# Reading a Binding Site Built Around a Tryptophan

The most distinctive feature of this site is a tryptophan exposed on a helix, a broad aromatic surface beside a loop that carries an acidic residue. The target is the ribbon-helix-helix protein CopG domain-containing protein from Rhodobacterales, and the binder is an antibody Fv. Every structure and every outcome below is computed, not measured.

Target sequence: MSRRDARKAVVLGLPEALRKELVRQSEAHVPLAYLVRQTLRRAMDAGLDWAETVSQGDRRPILVQLSCEERARLEMWVTAKQVTEEEAILSLIDGYLKQEARKPPKPDAPTRRGRR

Starting design: VH: DVQLQESGPSLVKPSQTLSLTCSVTGDFIIYILVSWIRKFPGNRLEYMGYVFSNGKSHYNPSLKSRISITRDTSKNQYYLDLNSVTTEDTATYYCANGFATYWGQGTLVTVSA VL: DIVLTQSPATLSVTPGNSVSLSCRASQSISSALHWYQQKSHESPRLLIKATSSPESGIPSRFSGSGSGTDFTLSINSVETEDFGMYFCQQLRKGRLTFGGGTKLEIK

Co-folded model of the target and the binder:
């Protein structure tokens, strides 16, 4: 019974833009749930955090199986950011994909005025 | 990949505040969570706490009254302040990303009169 | 808090032999146990995550097993580069703790 809880699924309503970006950055023939889980692991391993929470877009929900370890890590964002598991997953993968698409430079603090 | 580097004084007197900086570099959007971990003489590791981009911190309860972990997201720097130090706070201090996938090089801080 | 007890504190081994390092949790942590290596003058390095999943680039001689409260890091055919400290670590509901460590040294 406890082992079955350790492999609990999370239902995700992927926003269409996020789904398209996951697919665009992926290799062909990889299931969407696998892409989500892989991207989530990479975001959590990086210690990624986000500014703007992503809400569900529930047109075609998917089911993502998370290990006990993945859920334990995810819970820290859920608690600290005061969001649902779904929102945390969506926000982490969105932030990771945006980072990969942009490859941002160093954080910008002192030259704000000169950047117009 | 994320790279982390600690900086700050190597010697602090008892009763003072220990203040360290973690500078984070890498090819990423500016937000990560950072944790602080210390290793005592005798090789015991102690998790100290972490901070999120919204400023919410989570601290080891044993340090809660003395510790502050903050950040400046514009500089991608993270700060550890430990108040009222004693010689028992002598340790190597590390910053690490999130759940300690990558660690900084560590900096030895000696608390001595 | 969950206490992680590592044994033995020191383990002396001749290169080429195999060893097992123990980590016991004071409460069940399912499979959420991680192993770190720290060589002299280096920072800790993640070896095994989630009990048995090696990090990228970790030699195949390292393996992890266990569940619940009892966990083992195994090193088959220890090499000279393997000497150093080994720590287990867990995270559950914001409870991040390390074991006391095992020093692996040349016999």
């Amino acid at each position: 019974m406890s082992r079955r809880d350790a492999r609990k699924a999370v239902v995700l309503g992927l926003p269409e833009a996020l789904r398209k970006e996951l697919v665009r950055q992926s290799e062909a023939h990889v299931p969407l749930a696998y892409l989500v889980r892989q991207t989530l692991r990479r975001a959590m391993d990086a210690g990624l955090d986000w500014a703007e929470t992503v809400s569900q877009g529930d047109r075609r929900p998917i089911l993502v199986q998370l290990s006990c370890e993945e859920r334990a890590r995810l819970e820290m964002w859920v608690t600290a950011k005061q969001v649902t598991e779904e929102e945390a997953i969506l926000s982490l993968i969105d932030g990771y994909l945006k980072q990969e698409a942009r490859k941002p430079p160093k954080p910008d603090a002192p030259t704000r005025r000169g950047r117009r | 990949d994320v790279q982390l580097q600690e900086s700050g004084p190597s010697l602090v007197k008892p009763s003072q505040t220990l203040s360290l900086t973690c500078s984070v570099t890498g090819d990423f959007i500016i937000y990560i969570l950072v944790s602080w971990i210390r290793k005592f003489p005798g090789n015991r590791l102690e998790y100290m706490g972490y901070v999120f981009s919204n400023g919410k911190s989570h601290y080891n309860p044993s340090l809660k009254s003395r510790i502050s972990i903050t950040r400046d997201t514009s500089k991608n720097q993270y700060y550890l302040d430990l108040n009222s130090v004693t010689t028992e706070d002598t340790a190597t201090y590390y910053c690490a990303n999130g759940f300690a996938t990558y660690w900084g090089q560590g900096t030895l801080v000696t608390v001595s009169a | 808090d969950i206490v992680l007890t590592q044994s033995p504190a020191t383990l002396s081994v001749t290169p080429g032999n195999s060893v097992s390092l123990s980590c016991r949790a004071s409460q069940s942590i399912s499979s959420a146990l991680h192993w770190y290596q720290q060589k002299s003058h280096e920072s800790p390095r993640l070896l095994i995550k989630a009990t048995s999943s090696p990090e990228s680039g970790i030699p195949s001689r390292f393996s992890g097993s266990g569940s619940g409260t009892d966990f083992t890091l195994s090193i088959n055919s220890v090499e000279t580069e393997d000497f150093g400290m080994y720590f287990c670590q867990q995270l559950r509901k914001g409870r991040l703790t390390f074991g006391g460590g095992t020093k692996l040294e040349i016999k």

Residues are numbered sequentially along each chain. The tryptophan is target W77. Near it lie target M76 and R73 on the same helix, the loop G47 to W50, and the acidic residues D45, D49 and E69. In the starting design, heavy-chain L33, F52 and F99 all touch W77, while the light chain sits mostly over E69, R73 and M76.

## The first heavy-chain loop

Trial 1. The starting design is the incumbent. What does the substitution L33I do in heavy-chain CDR-H1?

Prediction: the predicted effect of L33I is positive, and it joins the incumbent. L33 pairs backbone to backbone with target G47 and lies against G47 and W77. I33 keeps that pairing and the W77 contact, and now also touches D49. The two side chains are equal in size and both nonpolar, so a slightly better fit of the branched shape is a likely but unproven reason.

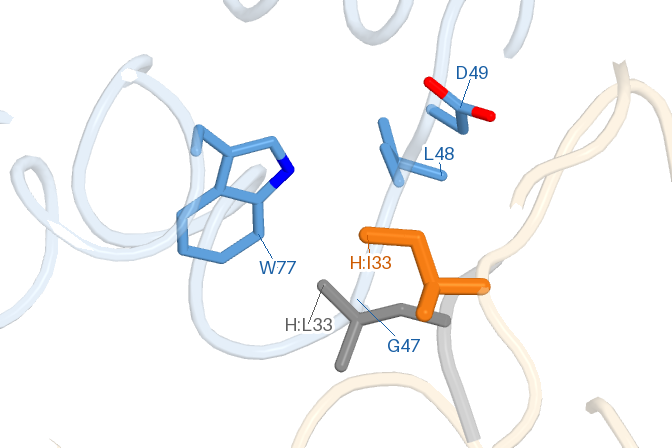
Close-up of heavy-chain L33I, old side chain gray and new one orange, with target G47, L48, D49 and W77 in blue. Dashes in these pictures mark polar contacts in a single prediction; the description keeps to bonds found in a majority of the models.

## The second light-chain loop

Trial 2. What does A50S do in light-chain CDR-L2?

Prediction: A50S leaves predicted affinity about the same, and the incumbent stays. A50 rests against target E69. S50 does too, and adds a hydrogen bond to E69. The contacts do not explain why this extra bond brings no predicted gain.

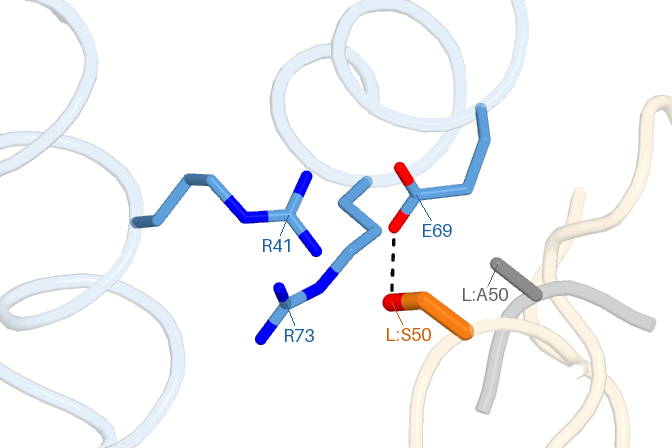
Close-up of light-chain A50S with target R41, E69 and R73.

Trial 3. What does S52M do, two positions along the same loop?

Prediction: S52M is predicted to be neutral, so the incumbent is unchanged. Neither S52 nor M52 makes a steady contact with the target, which probably accounts for the flat result.

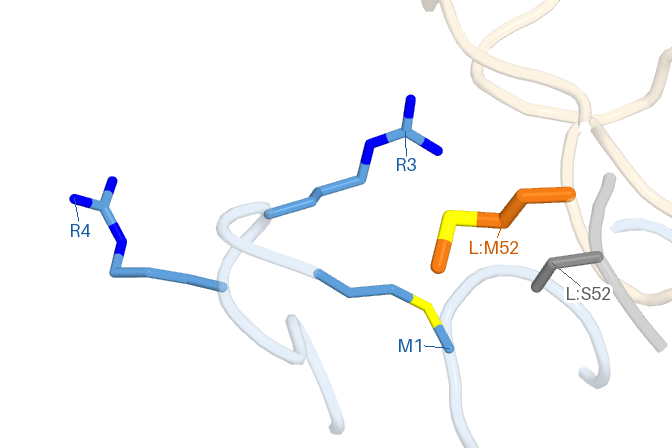
Close-up of light-chain S52M with target M1, R3 and R4.

## The surface around W77

Trial 4. What happens with I30N + F99N in the heavy chain and K93N in the light chain?

Prediction: for I30N + F99N + K93N, predicted affinity is far lower, and the substitutions are dropped. Heavy-chain F99, in CDR-H3, covers target M76 and W77; N99 gives up both and instead bonds to the backbone of M44. Heavy-chain I30 loses its contact with R102, while light-chain residue 93 is marginal before and after. Swapping an aromatic ring for a small polar group over W77 is a plausible cause, though the three changes are not separated.

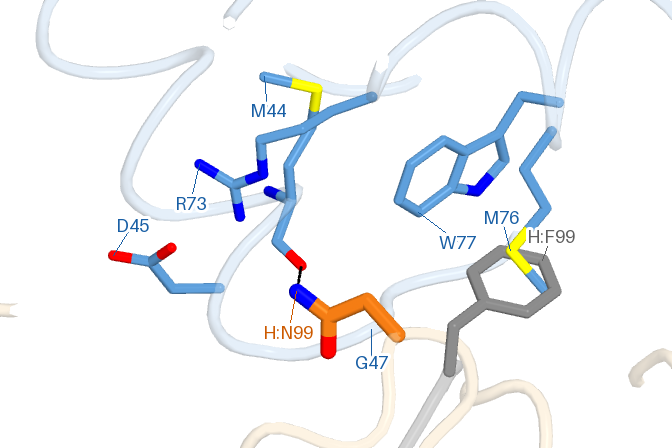
Close-up of heavy-chain F99N with target M44, D45, G47, R73, M76 and W77.

Trial 5. Does a longer polar side chain fare differently? The pair is heavy-chain F99Q + light-chain L91H.

Prediction: the predicted effect of F99Q + L91H is negative, and the incumbent holds. Heavy-chain Q99 still touches target W77 and gains a hydrogen bond to R73, but loses M76. Light-chain H91, in CDR-L3, keeps R73 and also loses M76. Less nonpolar cover on M76 may be the reason; which substitution matters more is unknown.

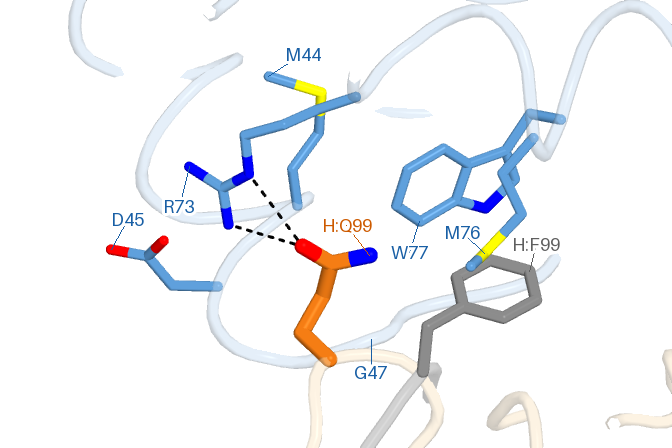
Close-up of heavy-chain F99Q with target M44, D45, G47, R73, M76 and W77.

Trial 6. Can light-chain bulk help? Three light-chain substitutions go in together: S31W + S52N + R92W.

Prediction: with S31W + S52N + R92W, predicted affinity is lower, and none is kept. W31, in CDR-L1, gains contact with target E69, A72 and R73, where S31 only grazes E69. R92, in CDR-L3, has faint contact with A72 and M76, and W92 has nothing steady. Residue 52 again touches nothing. The contacts do not explain the drop, since W31 gains more than is visibly lost nearby.

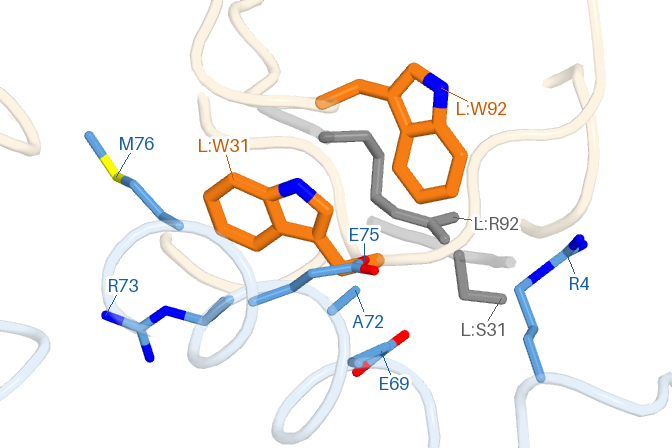
Close-up of light-chain S31W and R92W with target R4, E69, A72, R73, E75 and M76.

Trial 7. What do S53G in CDR-H2 and G98F + F99L in CDR-H3 do together, all in the heavy chain?

Prediction: the predicted effect of S53G + G98F + F99L is positive, and all three carry forward. G98 sits at the margin of target G47, whereas F98 lies across M76 and W77. L99 keeps M76 and W77 and adds R73. G53 loses the side-chain hydrogen bond to D49 but retains the backbone one. The added aromatic surface at 98 is a reasonable explanation, but the trial credits only the set.

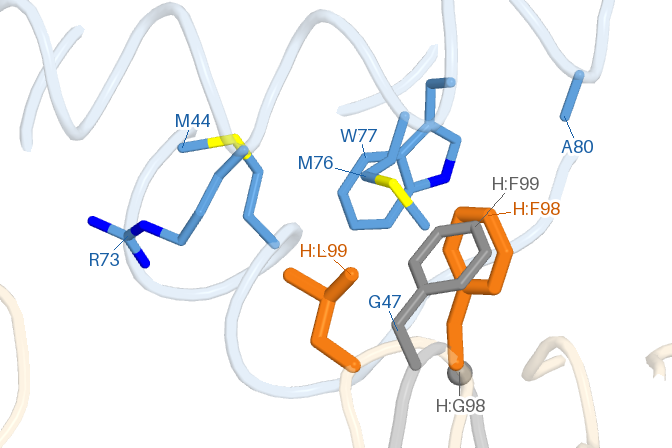
Close-up of heavy-chain F99L and G98F with target M44, G47, R73, M76, W77 and A80.

## The acidic loop and its neighbors

Trial 8. What does the heavy-chain pair Y31D + N97W do?

Prediction: for Y31D + N97W, predicted affinity is far lower, and the incumbent stays. D31 keeps the backbone pairing with target D49 that Y31 has. N97, in CDR-H3, bonds through its side chain to the backbone of D45 and A46; W97 merely leans on those two residues. Like charges at D31 and D49 may repel, but the pair cannot be untangled.

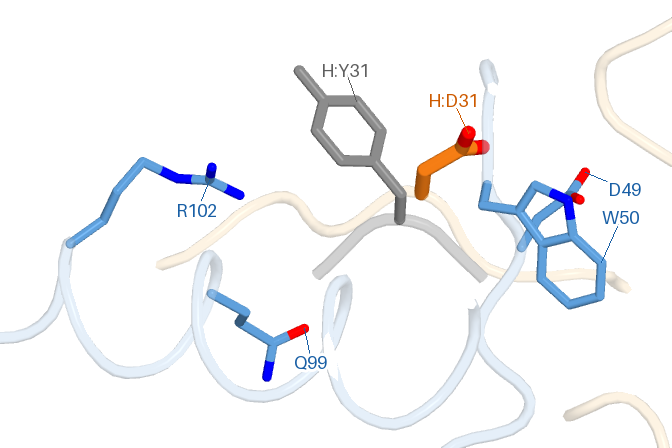
Close-up of heavy-chain Y31D with target D49, W50, Q99 and R102.

Trial 9. What does heavy-chain I33P do alongside light-chain L96M?

Prediction: the predicted effect of I33P + L96M is negative, and neither is adopted. P33 loses the backbone pairing with target G47 and the contact with W77, though it touches G47, L48 and D49. Light-chain residue 96 loses its slight contact with M76. Proline lacks the backbone N-H of other residues, which probably costs the pairing, but the whole pose also shifts.

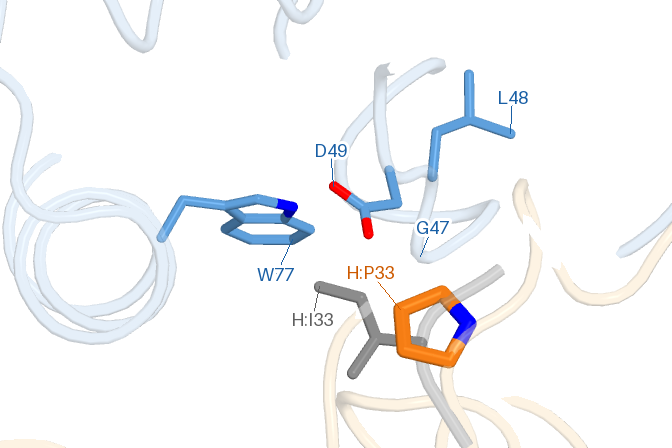
Close-up of heavy-chain I33P with target G47, L48, D49 and W77.

Trial 10. What if I33P comes instead with F98G, both in the heavy chain?

Prediction: with I33P + F98G, predicted affinity is far lower, and the incumbent stands. In the incumbent, I33 pairs with target G47 and F98 covers M76 and W77. The model settles on no reliable placement for the new pair, so its contacts cannot be read. Losing the large ring at 98 is one possible cause.

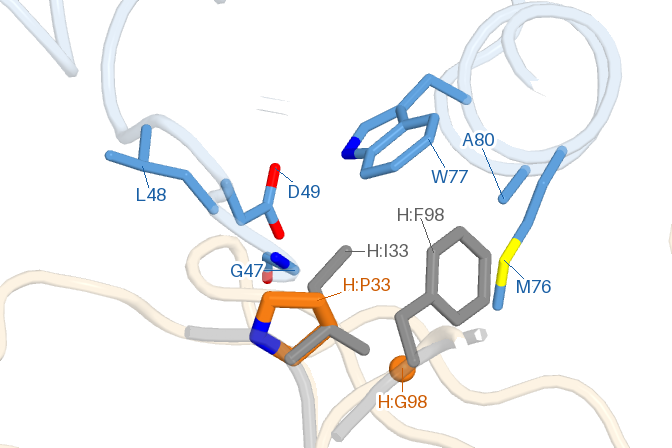
Close-up of heavy-chain I33P and F98G with target G47, L48, D49, M76, W77 and A80.

Trial 11. What does the heavy-chain trio F28L + Y31I + F52Y do?

Prediction: F28L + Y31I + F52Y comes out about even, and the incumbent is kept. L28 still touches target K103, and I31 still pairs with the D49 backbone. Y52 keeps K81 but loses D49 and A80, while heavy-chain R71 gains a salt bridge with D49. These gains and losses may offset each other.

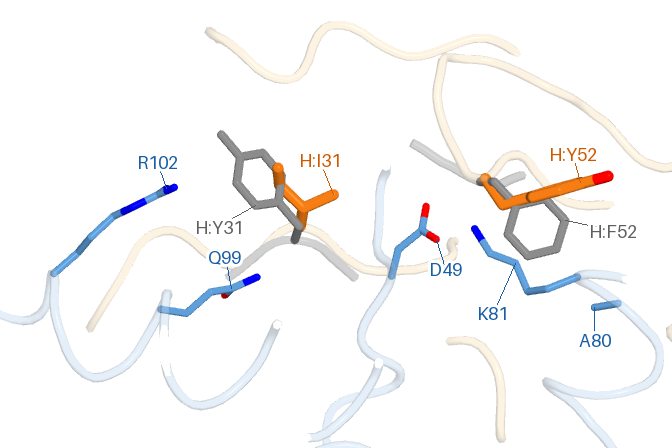
Close-up of heavy-chain F52Y and Y31I with target D49, A80, K81, Q99 and R102.

Trial 12. What does Y31N + T101I do in the heavy chain?

Prediction: the predicted effect of Y31N + T101I is positive, and both enter the incumbent. N31 keeps the backbone pairing with target D49 and adds side-chain contact with it. In CDR-H3, T101 bonds to the backbone of D45, whereas I101 rests against D45 instead. A small, uncharged polar group beside D49 may help, though the share due to I101 is unknown.

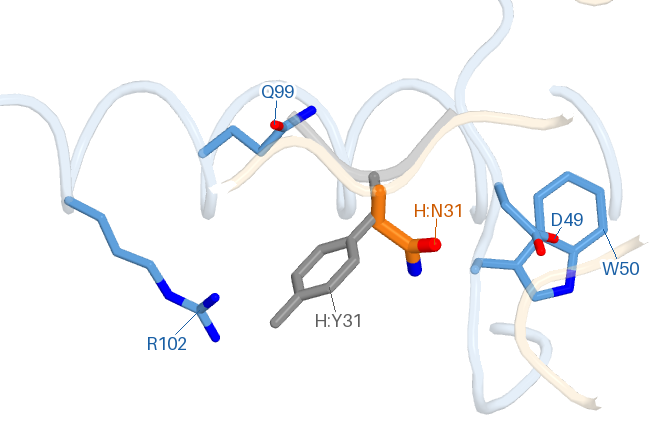
Close-up of heavy-chain Y31N with target D49, W50, Q99 and R102.

## Both chains over the helix

Trial 13. What does the heavy-chain trio I32T + F52G + F98W do?

Prediction: for I32T + F52G + F98W, predicted affinity is far lower, and the incumbent remains. T32 loses target G47. G52 nearly gives up D49 and abandons A80 and K81. W98 keeps W77 and gains A80 but loses M76. The loss of nonpolar bulk at 32 and 52 is the likeliest reason, without isolating either.

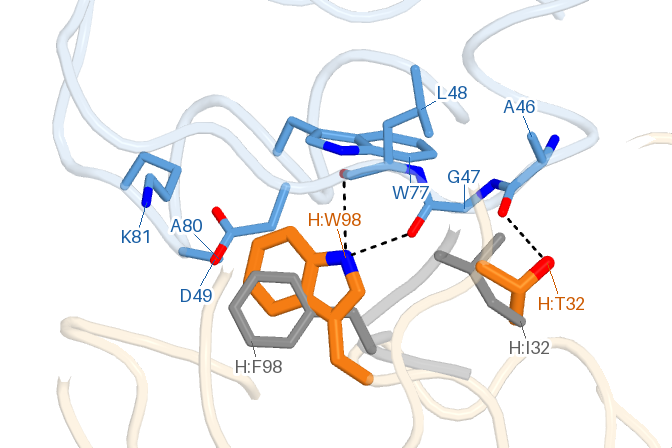
Close-up of heavy-chain F98W and I32T, the old binder laid onto the new pose, with target A46, G47, L48, D49, W77, A80 and K81.

Trial 14. What does heavy-chain N97M do with light-chain L96Y?

Prediction: with N97M + L96Y, predicted affinity is far lower, and the pair is set aside. M97 touches target A46 but cannot replace N97's hydrogen bonds to the backbone of D45 and A46. Light-chain Y96 stays on M76, as L96 does. The lost polar contact at 97 is the likelier reason, though not a proven one.

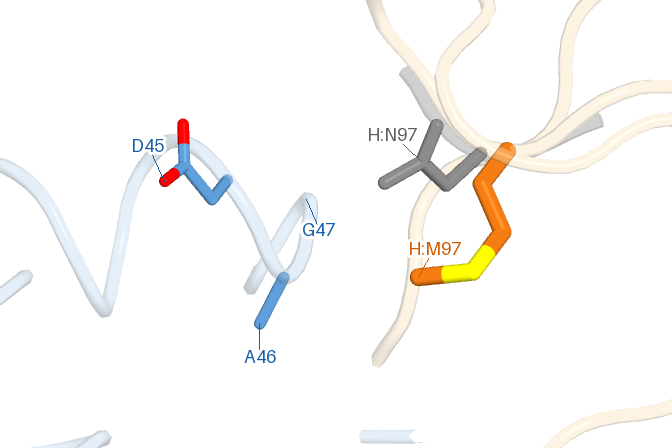
Close-up of heavy-chain N97M with target D45, A46 and G47.

Trial 15. What does K93G do in light-chain CDR-L3?

Prediction: K93G makes no real difference to predicted affinity, and the incumbent stays. Both K93 and G93 only skim target E75 and T79, so there is probably little here to lose.

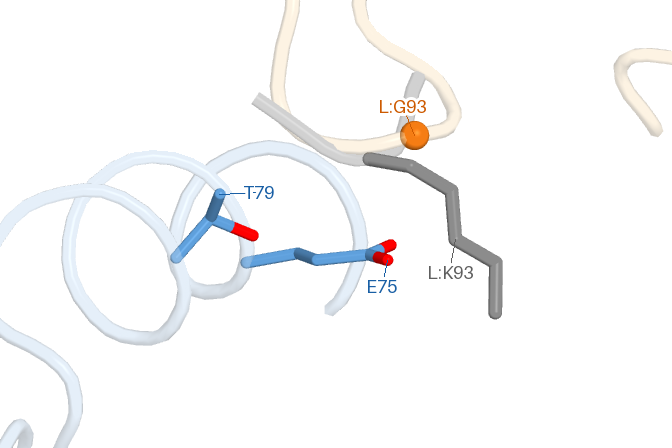
Close-up of light-chain K93G with target E75 and T79.

## The final design

The overall best is the incumbent from trial 12, carrying heavy-chain Y31N, L33I, S53G, G98F, F99L and T101I. Its predicted affinity is far higher than the starting design's.

Final design: VH: DVQLQESGPSLVKPSQTLSLTCSVTGDFIINIIVSWIRKFPGNRLEYMGYVFGNGKSHYNPSLKSRISITRDTSKNQYYLDLNSVTTEDTATYYCANFLAIYWGQGTLVTVSA VL: DIVLTQSPATLSVTPGNSVSLSCRASQSISSALHWYQQKSHESPRLLIKATSSPESGIPSRFSGSGSGTDFTLSINSVETEDFGMYFCQQLRKGRLTFGGGTKLEIK

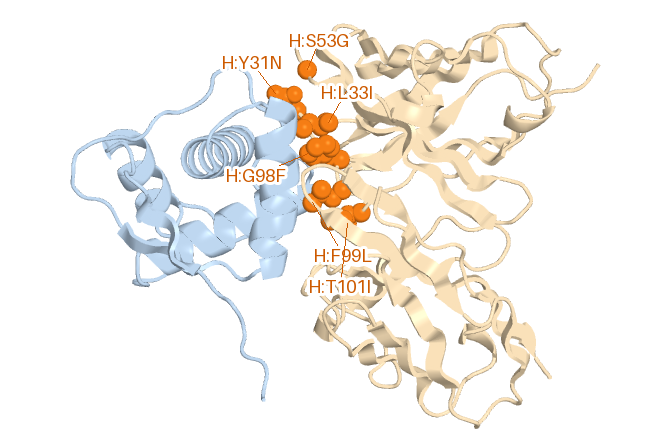
The whole final complex, target pale blue and binder pale orange, with side chains that differ from the start as orange spheres.

## What this target wants from a binder

The predictions favor nonpolar cover over target M76 and W77. Heavy-chain 98 suits a large aromatic and 99 a large nonpolar side chain; sets that put glycine at 98, or asparagine or glutamine at 99, all fare worse. Tryptophan at 98 also appears in a losing set, so greater size is no safe bet.

Heavy-chain 33 favors isoleucine, the one change here tested alone with a predicted gain. Proline is best avoided, since both sets containing it lose. Heavy-chain 97 favors asparagine, whose side chain bonds to the backbone of target D45 and A46; tryptophan and methionine each appear in a far weaker pair.

Beside target D49, heavy-chain 31 tolerates several side chains while its backbone pairing persists. Asparagine sits in a winning pair and aspartate in a losing one, so added negative charge looks risky. Heavy-chain 52 seems to want an aromatic: tyrosine appears in a neutral set, glycine in a far weaker one.

The light chain offers less to gain. Single changes at 50, 52 and 93 are predicted to be neutral, and added tryptophans at 31 and 92 come with a loss. Most of these lessons rest on combined substitutions, so they are best treated as leads for single-change tests.